Q: How does a binder grip a site where lysines and acidic side chains surround exposed hydrophobic groups? That is the problem posed by this DUF669 domain-containing protein from the PVC group.

Target: MTEKNTEAFGWDDPIEKGAEFMLLPEGTATFEVLKIERARKEMGKLGTCNVALLSLLVTSDETGESATFVENLPLHRKTQFKLFQFFSSIGMRQHGNDEPFVPNWGKVVGTTGACKIGIREWKGKDGEPHKSNEVVKYLDPPTEADVQNLSF

Starting minibinder: MTPEERWAIDYMKENKMTKYDLYRLVQKVMDEDSEEADALFDVATDILNELETEEDLQKFFKKYQ

Backbone model:
Amino acid sequence: MTEKNTEAFGWDDPIEKGAEFMLLPEGTATFEVLKIERARKEMGKLGTCNVALLSLLVTSDETGESATFVENLPLHRKTQFKLFQFFSSIGMRQHGNDEPFVPNWGKVVGTTGACKIGIREWKGKDGEPHKSNEVVKYLDPPTEADVQNLSF
Amino acid sequence: MTPEERWAIDYMKENKMTKYDLYRLVQKVMDEDSEEADALFDVATDILNELETEEDLQKFFKKYQ
């Protein structure tokens, strides 16, 4: 469904700062991976490392509102828990499987999953506090007991 | 265990941090430049890599003296 004048816009249109009304509430959400890009970035305490840049369409379970998030997945051992969570959330890894796996990066776009989102505060160049959404945690598909309950 | 690691664990226990709080903590301190931020980052990432559930975290906090 597309609204020509208010909800619909081109995929290159800017997302405006007035998005404080577009800030999704903290809580559970669903996401679809719109895009993944490879980058090499300075990632704070991780140093410079390879990063998968995810563009996610995130829809709040609470409000049904959607927003596009840009999320980093650093390829670094200290944060590999986030990689495991992400790939579990899109069904490419089973929860609790601690064996090494090689991600199929080529099949990530278009996948969906669940996550918990939050709001973080930060100071911009103007010194004023700003709020933006972030993915806090990627969630497994069906419950932690899904091995016993895979029969859906 | 280093004194910095002990301090970080004590900080997390004192603040009654859940795994959700640790995910947020890692993201918050990633860009902070201090010995405290370094210790929190190192311990929180180790916990999140090794402990899968909230129950495991709470057991870890109870077991740690």

A: It has to cover nonpolar surface while giving buried polar groups partners in place of water. All structures and binding effects here are computed, not measured.

Q: What does the first step, binder swap Y23F, do?

A: Y23, on helix 2, lies against target F81, Q85, V136 and K137 and hydrogen-bonds to Q85. Predicted affinity is about unchanged, so the start remains the running best. Phenylalanine keeps the packing without the hydrogen bond, suggesting the hydroxyl adds little.

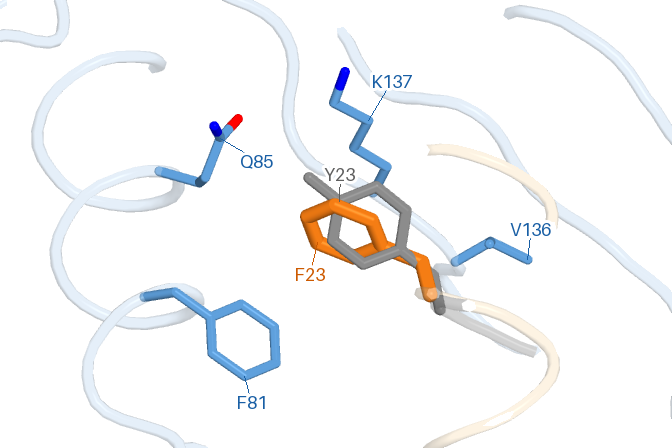
Y23F, old side chain gray and new orange, with target F81, Q85, V136 and K137 in blue. Here and below, any dashes link polar atoms that lie close in one sampled model; the discussion ignores those that don't recur across predictions.

Q: And Q27P, further along that helix?

A: Q27 hydrogen-bonds to target K82 and E134. The swap outperforms the start in silico and is kept. Proline only grazes target R120 and E134, and binder T45 loses contact with target F81. These contacts don't explain the gain, especially as proline usually strains helices.

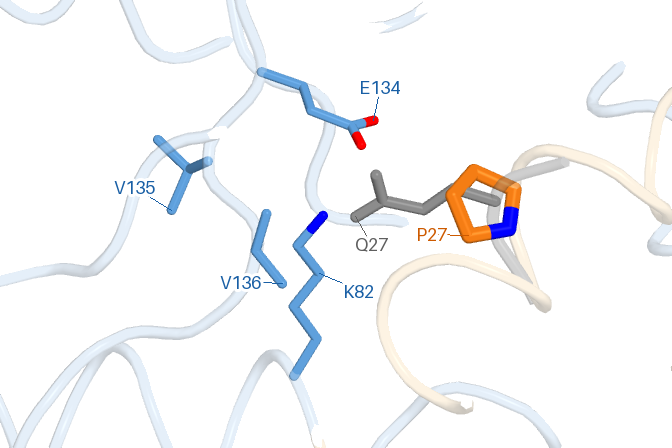
Q27P beside target K82, E134, V135 and V136.

Q: What about S34T/N49L/E52Y?

A: Loop residues S34 and E52 skim target K45 and H95, respectively. N49, on helix 3, hydrogen-bonds to the backbone of target R77, K78 and F81 and rests against F81. Predicted affinity decreases sharply. T34 still skims K45, Y52 finds no lasting partner, and L49 merely lies against K78 and F81. The lost hydrogen bonds may contribute, though no swap is isolated.

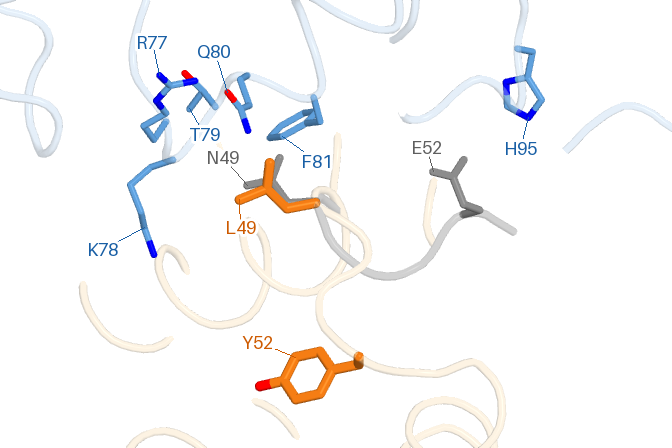
N49L/E52Y with target R77, K78, F81 and H95.

Q: How does R24Y fare?

A: R24, on helix 2, forms a salt bridge with target E26, hydrogen-bonds to the I119 backbone and touches V136. The variant underperforms badly in silico. Tyrosine retains only the V136 contact, so arginine's charge and hydrogen-bond donors probably matter.

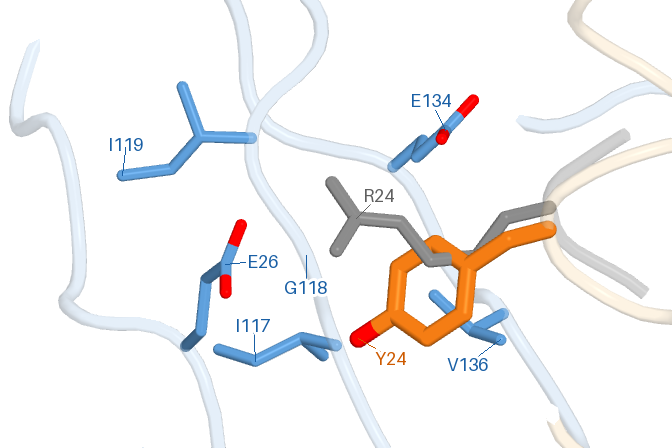
R24Y among target E26, I119 and V136.

Q: What happens with Y23E?

A: Y23 still meets target F81, Q85, V136 and K137. Predicted affinity increases, making this the running best. Glutamate keeps the Q85 hydrogen bond and adds a salt bridge to target K82. That pairing apparently outweighs losing the ring's packing and binder F41's contact with target K78.

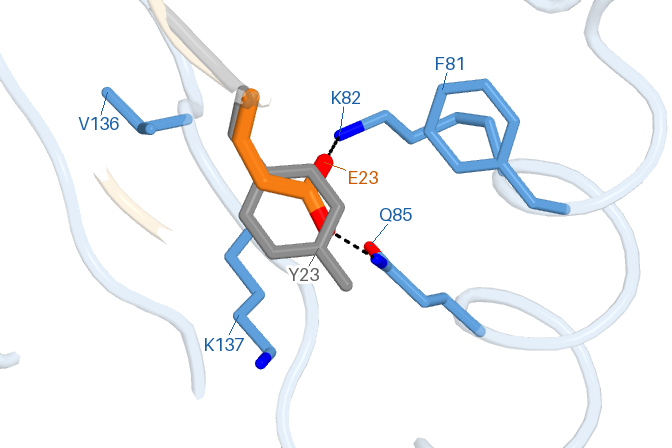
Y23E with target F81, K82, Q85 and K137.

Q: And F41Y, on helix 3?

A: F41 rests against target K45 and L46. There is a large decrease in predicted affinity. Tyrosine has the same partners, and binder V29 gains a backbone hydrogen bond to K45, so the contacts offer no explanation. Burying an unpaired hydroxyl is one possibility.

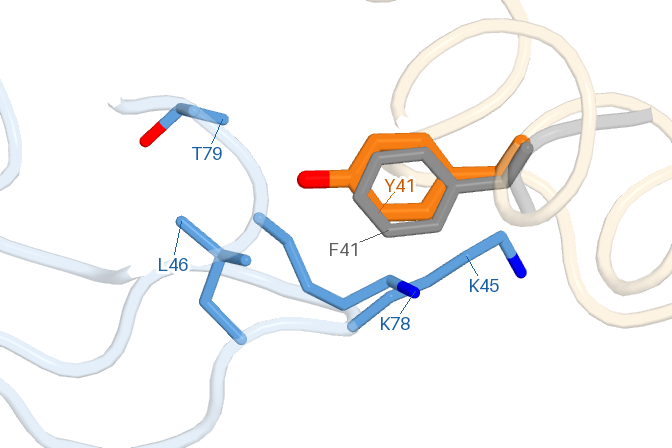
F41Y near target K45, L46, K78 and T79.

Q: What does A37Y do?

A: A37, also on helix 3, just brushes target K45. The swap underperforms in silico. Tyrosine makes no more contact than alanine, so its bulk seemingly buys nothing.

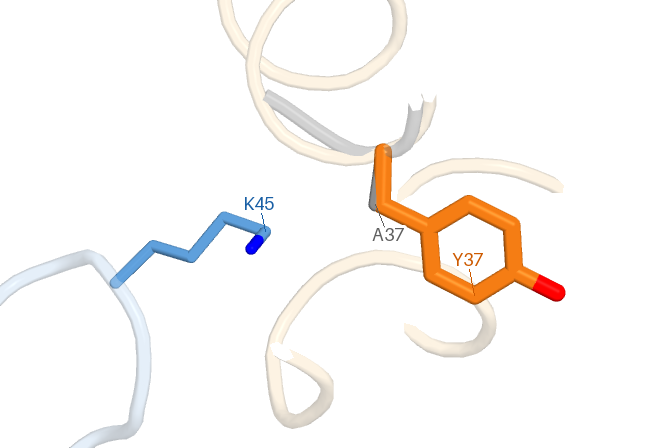
A37Y beside target K45.

Q: And D31F?

A: D31, on helix 2, has only glancing contact with target G44. This design outperforms the running best in silico and replaces it. Phenylalanine settles onto target M43 and G44, plausibly shielding nonpolar surface that aspartate cannot. Binder F41 also regains target K78, while binder N49 loses its bond to target R77.

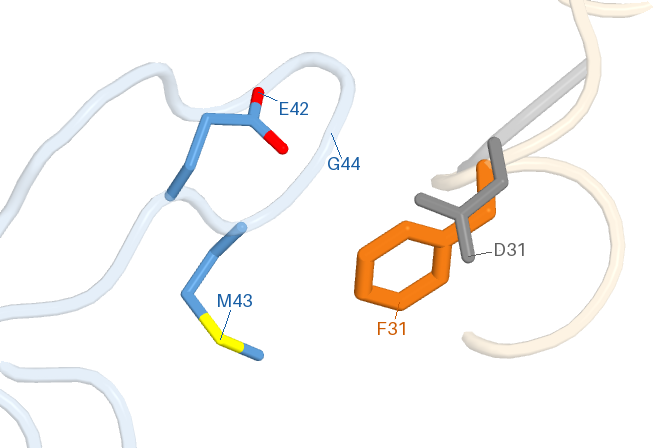
D31F with target E42, M43 and G44.

Q: What about N49L alone?

A: N49 now hydrogen-bonds to the backbone of target K78 and F81 and touches F81. Predicted affinity decreases. Leucine lies against both but cannot make those bonds, and binder T45 loses contact with K78. This stretch of backbone appears to prefer a polar partner.

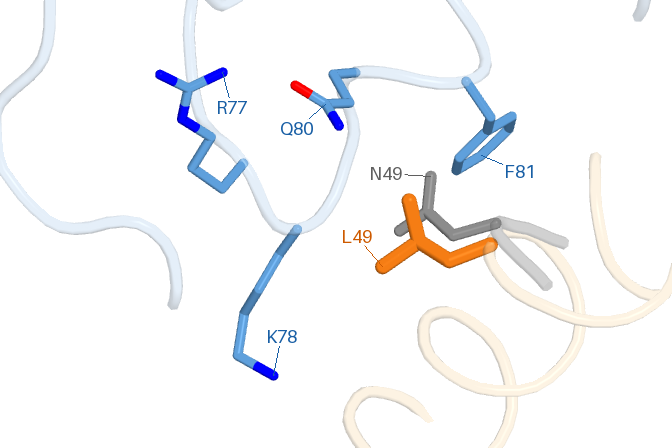
N49L beside target R77, K78, Q80 and F81.

Q: How does Y20K/D42N/E52K turn out?

A: Y20, on helix 2, covers target K116, V136 and K137. D42, on helix 3, forms a salt bridge with target K78, and binder E52 has no stable partner. The trio underperforms by a wide margin in silico. K20 keeps V136 but puts positive charge near K116, N42 only hydrogen-bonds to K78, and binder R24 loses its bond to target I119. Together these probably outweigh K52's new salt bridge with target D98.

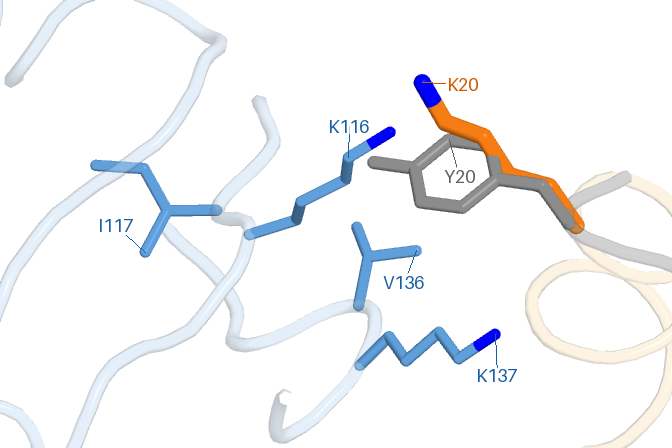
Y20K with target K116, I117, V136 and K137.

Q: And A37E?

A: A37 still sits at the fringe of target K45. Predicted affinity decreases. Glutamate hardly touches that lysine and forms no salt bridge, while binder N49 regains its bond to target R77. Nothing in these contacts accounts for the loss.

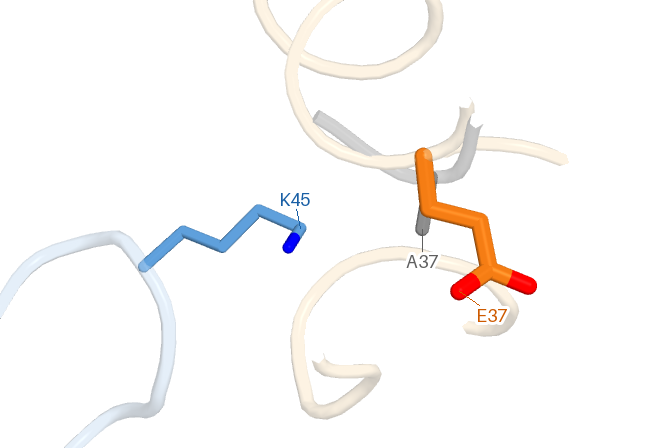
A37E beside target K45.

Q: What comes of E23L/D38Y/N49Q?

A: E23 touches target F81, pairs with K82 and K137, and hydrogen-bonds to Q85. D38, on helix 3, pairs with target K45, and N49 bonds to the backbone of target K78 and F81. Predicted affinity decreases steeply. L23 only rests against F81 and K137, and Y38 against K45, while Q49 bonds to the backbone of target R77 and F81. Binder V29 and M30 gain backbone bonds to K45, and binder T45 leaves K78. The missing salt bridges are a likely cause, but the swaps can't be separated.

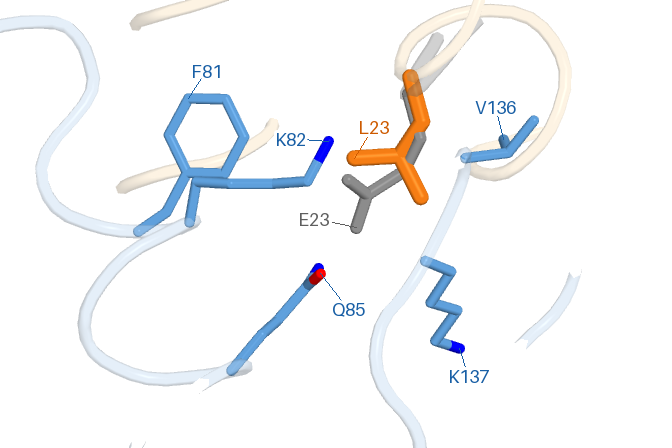
E23L among target F81, K82, Q85 and K137.

Q: And Y20P/E23D/F31K, all on helix 2?

A: Y20 covers target K116, V136 and K137; E23 engages target F81, K82, Q85 and K137; F31 covers target M43 and G44. In silico, the combination underperforms heavily. The model cannot place this binder reliably, so its contacts are unknown. Removing two rings and shortening the acid may undermine several anchors together.

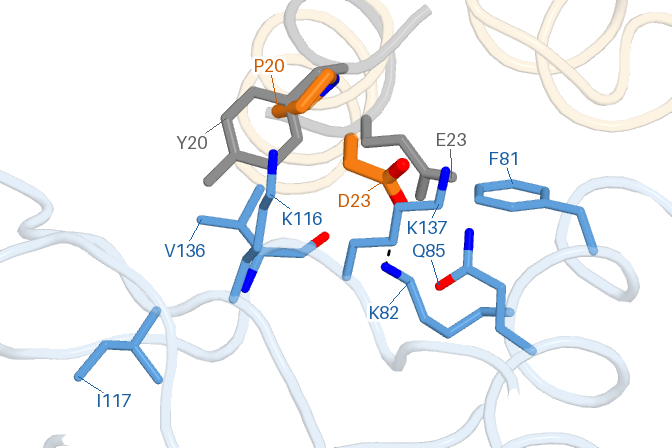
Y20P/E23D with target K82, Q85, K116 and V136.

Q: What about A37W?

A: A37 has just its marginal contact with target K45. The variant underperforms in silico. Tryptophan remains equally marginal, though binder E23 gains packing against target K137. Since aromatic and acidic replacements all lose, alanine's small size or helix preference may be what counts.

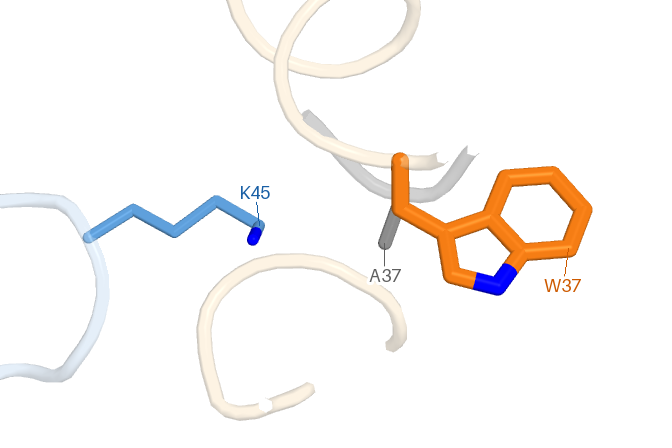
A37W beside target K45.

Q: How does M30I compare?

A: M30, on helix 2, nestles against target M43 and L46 and shares a backbone-to-backbone hydrogen bond with K45. Predicted affinity holds roughly level, and methionine stays. Isoleucine preserves those contacts, and binder N49 picks up the target R77 backbone. Either hydrophobic shape seems adequate.

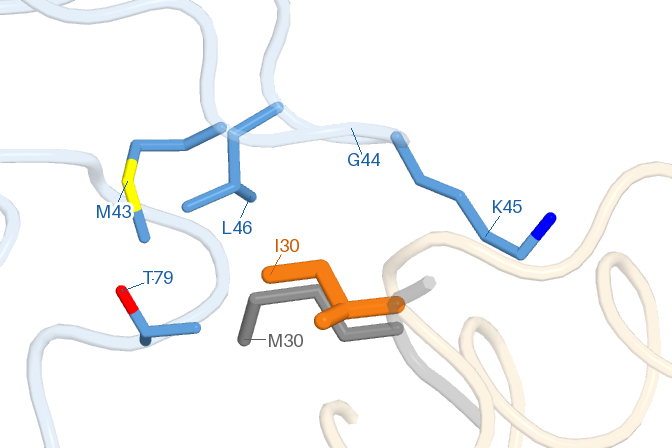
M30I with target M43, G44, K45 and L46.

Q: And K13R/K19L/E54D?

A: These sit on helices 1, 2 and 4, none in lasting contact with the target. Predicted affinity increases, and all three are carried forward. The new residues make no lasting contact either, so any effect is presumably indirect, and no single swap can be credited.

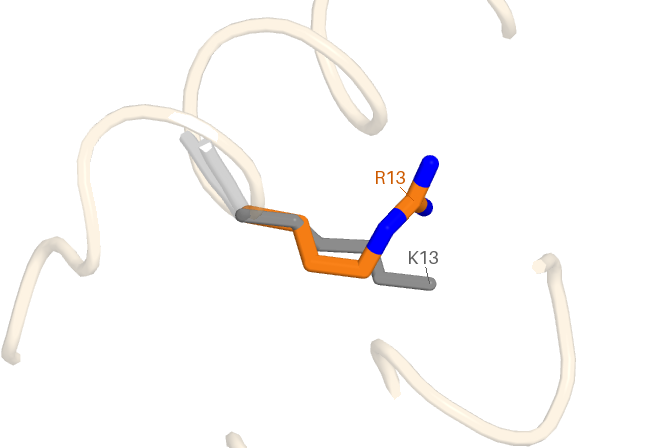
K13R, with no target residue near enough to draw.

Q: What does Y20M/E23Y/R24Q do?

A: Y20 lies on target K116 and V136; E23 meets target F81, K82 and Q85; R24 holds target E26, I119 and V136. This step underperforms the running best in silico. M20 keeps its partners and adds target K137, Y23 recovers its original contacts, and Q24 retains only V136. Losing the K82 and E26 salt bridges and the I119 bond probably costs more than the added packing returns.

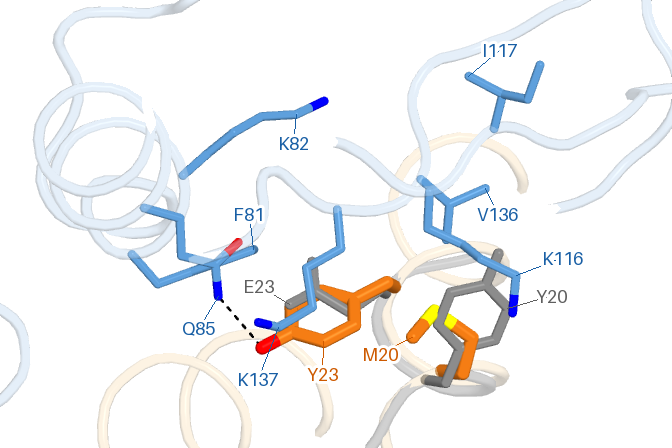
Y20M/E23Y with target F81, K82, K116, V136 and K137.

Q: And L48Y?

A: L48, on helix 3, leans on target F81. Predicted affinity decreases greatly. Tyrosine keeps F81 and hydrogen-bonds to target K137, which also gains packing and a salt bridge with binder E23. Those additions leave the loss unexplained, though the larger ring may fit poorly.

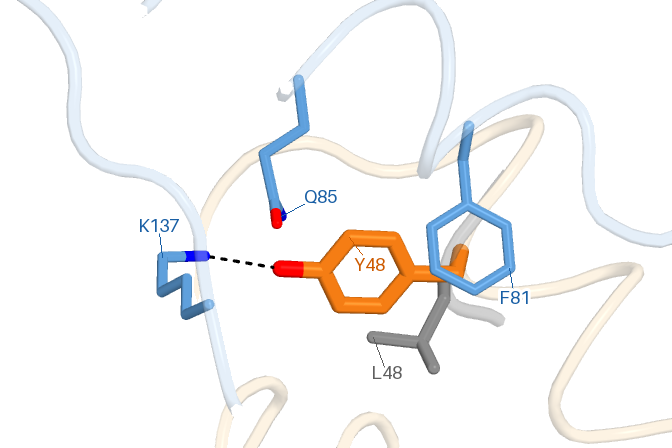
L48Y near target F81, Q85 and K137.

Q: Which design is best overall?

A: The one carrying K13R/K19L/Y23E/Q27P/D31F/E54D. It far outperforms the start in silico, with a confidently predicted interface.

Its sequence: MTPEERWAIDYMRENKMTLYDLERLVPKVMFEDSEEADALFDVATDILNELETDEDLQKFFKKYQ

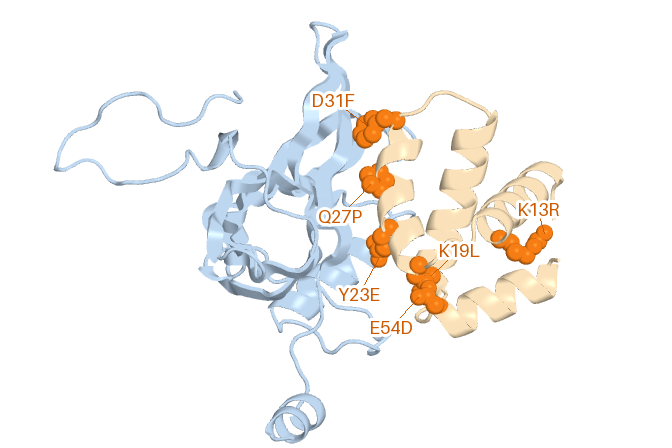
The final complex, target pale blue and binder pale orange, with side chains changed from the start as orange spheres.

Q: So what does this target want from a binder?

A: The predictions favor matched charges around hydrophobic contacts. The clearest cases are glutamate at 23, facing target K82 and Q85, and arginine at 24, facing target E26 and the I119 backbone. Binder D38 and D42 pair with target K45 and K78, and binder Y20 covers target K116 and V136, though these positions change only in combinations.

They also favor phenylalanine at 31 over target M43 and G44, methionine or isoleucine at 30, phenylalanine at 41 by target L46, and leucine at 48 on target F81. Asparagine at 49 supplies hydrogen bonds to the target backbone, and proline at 27 is preferred for unclear reasons. They disfavor tyrosine at 24, 41 or 48, leucine at 49, larger residues in place of alanine at 37, and combinations that give up salt bridges.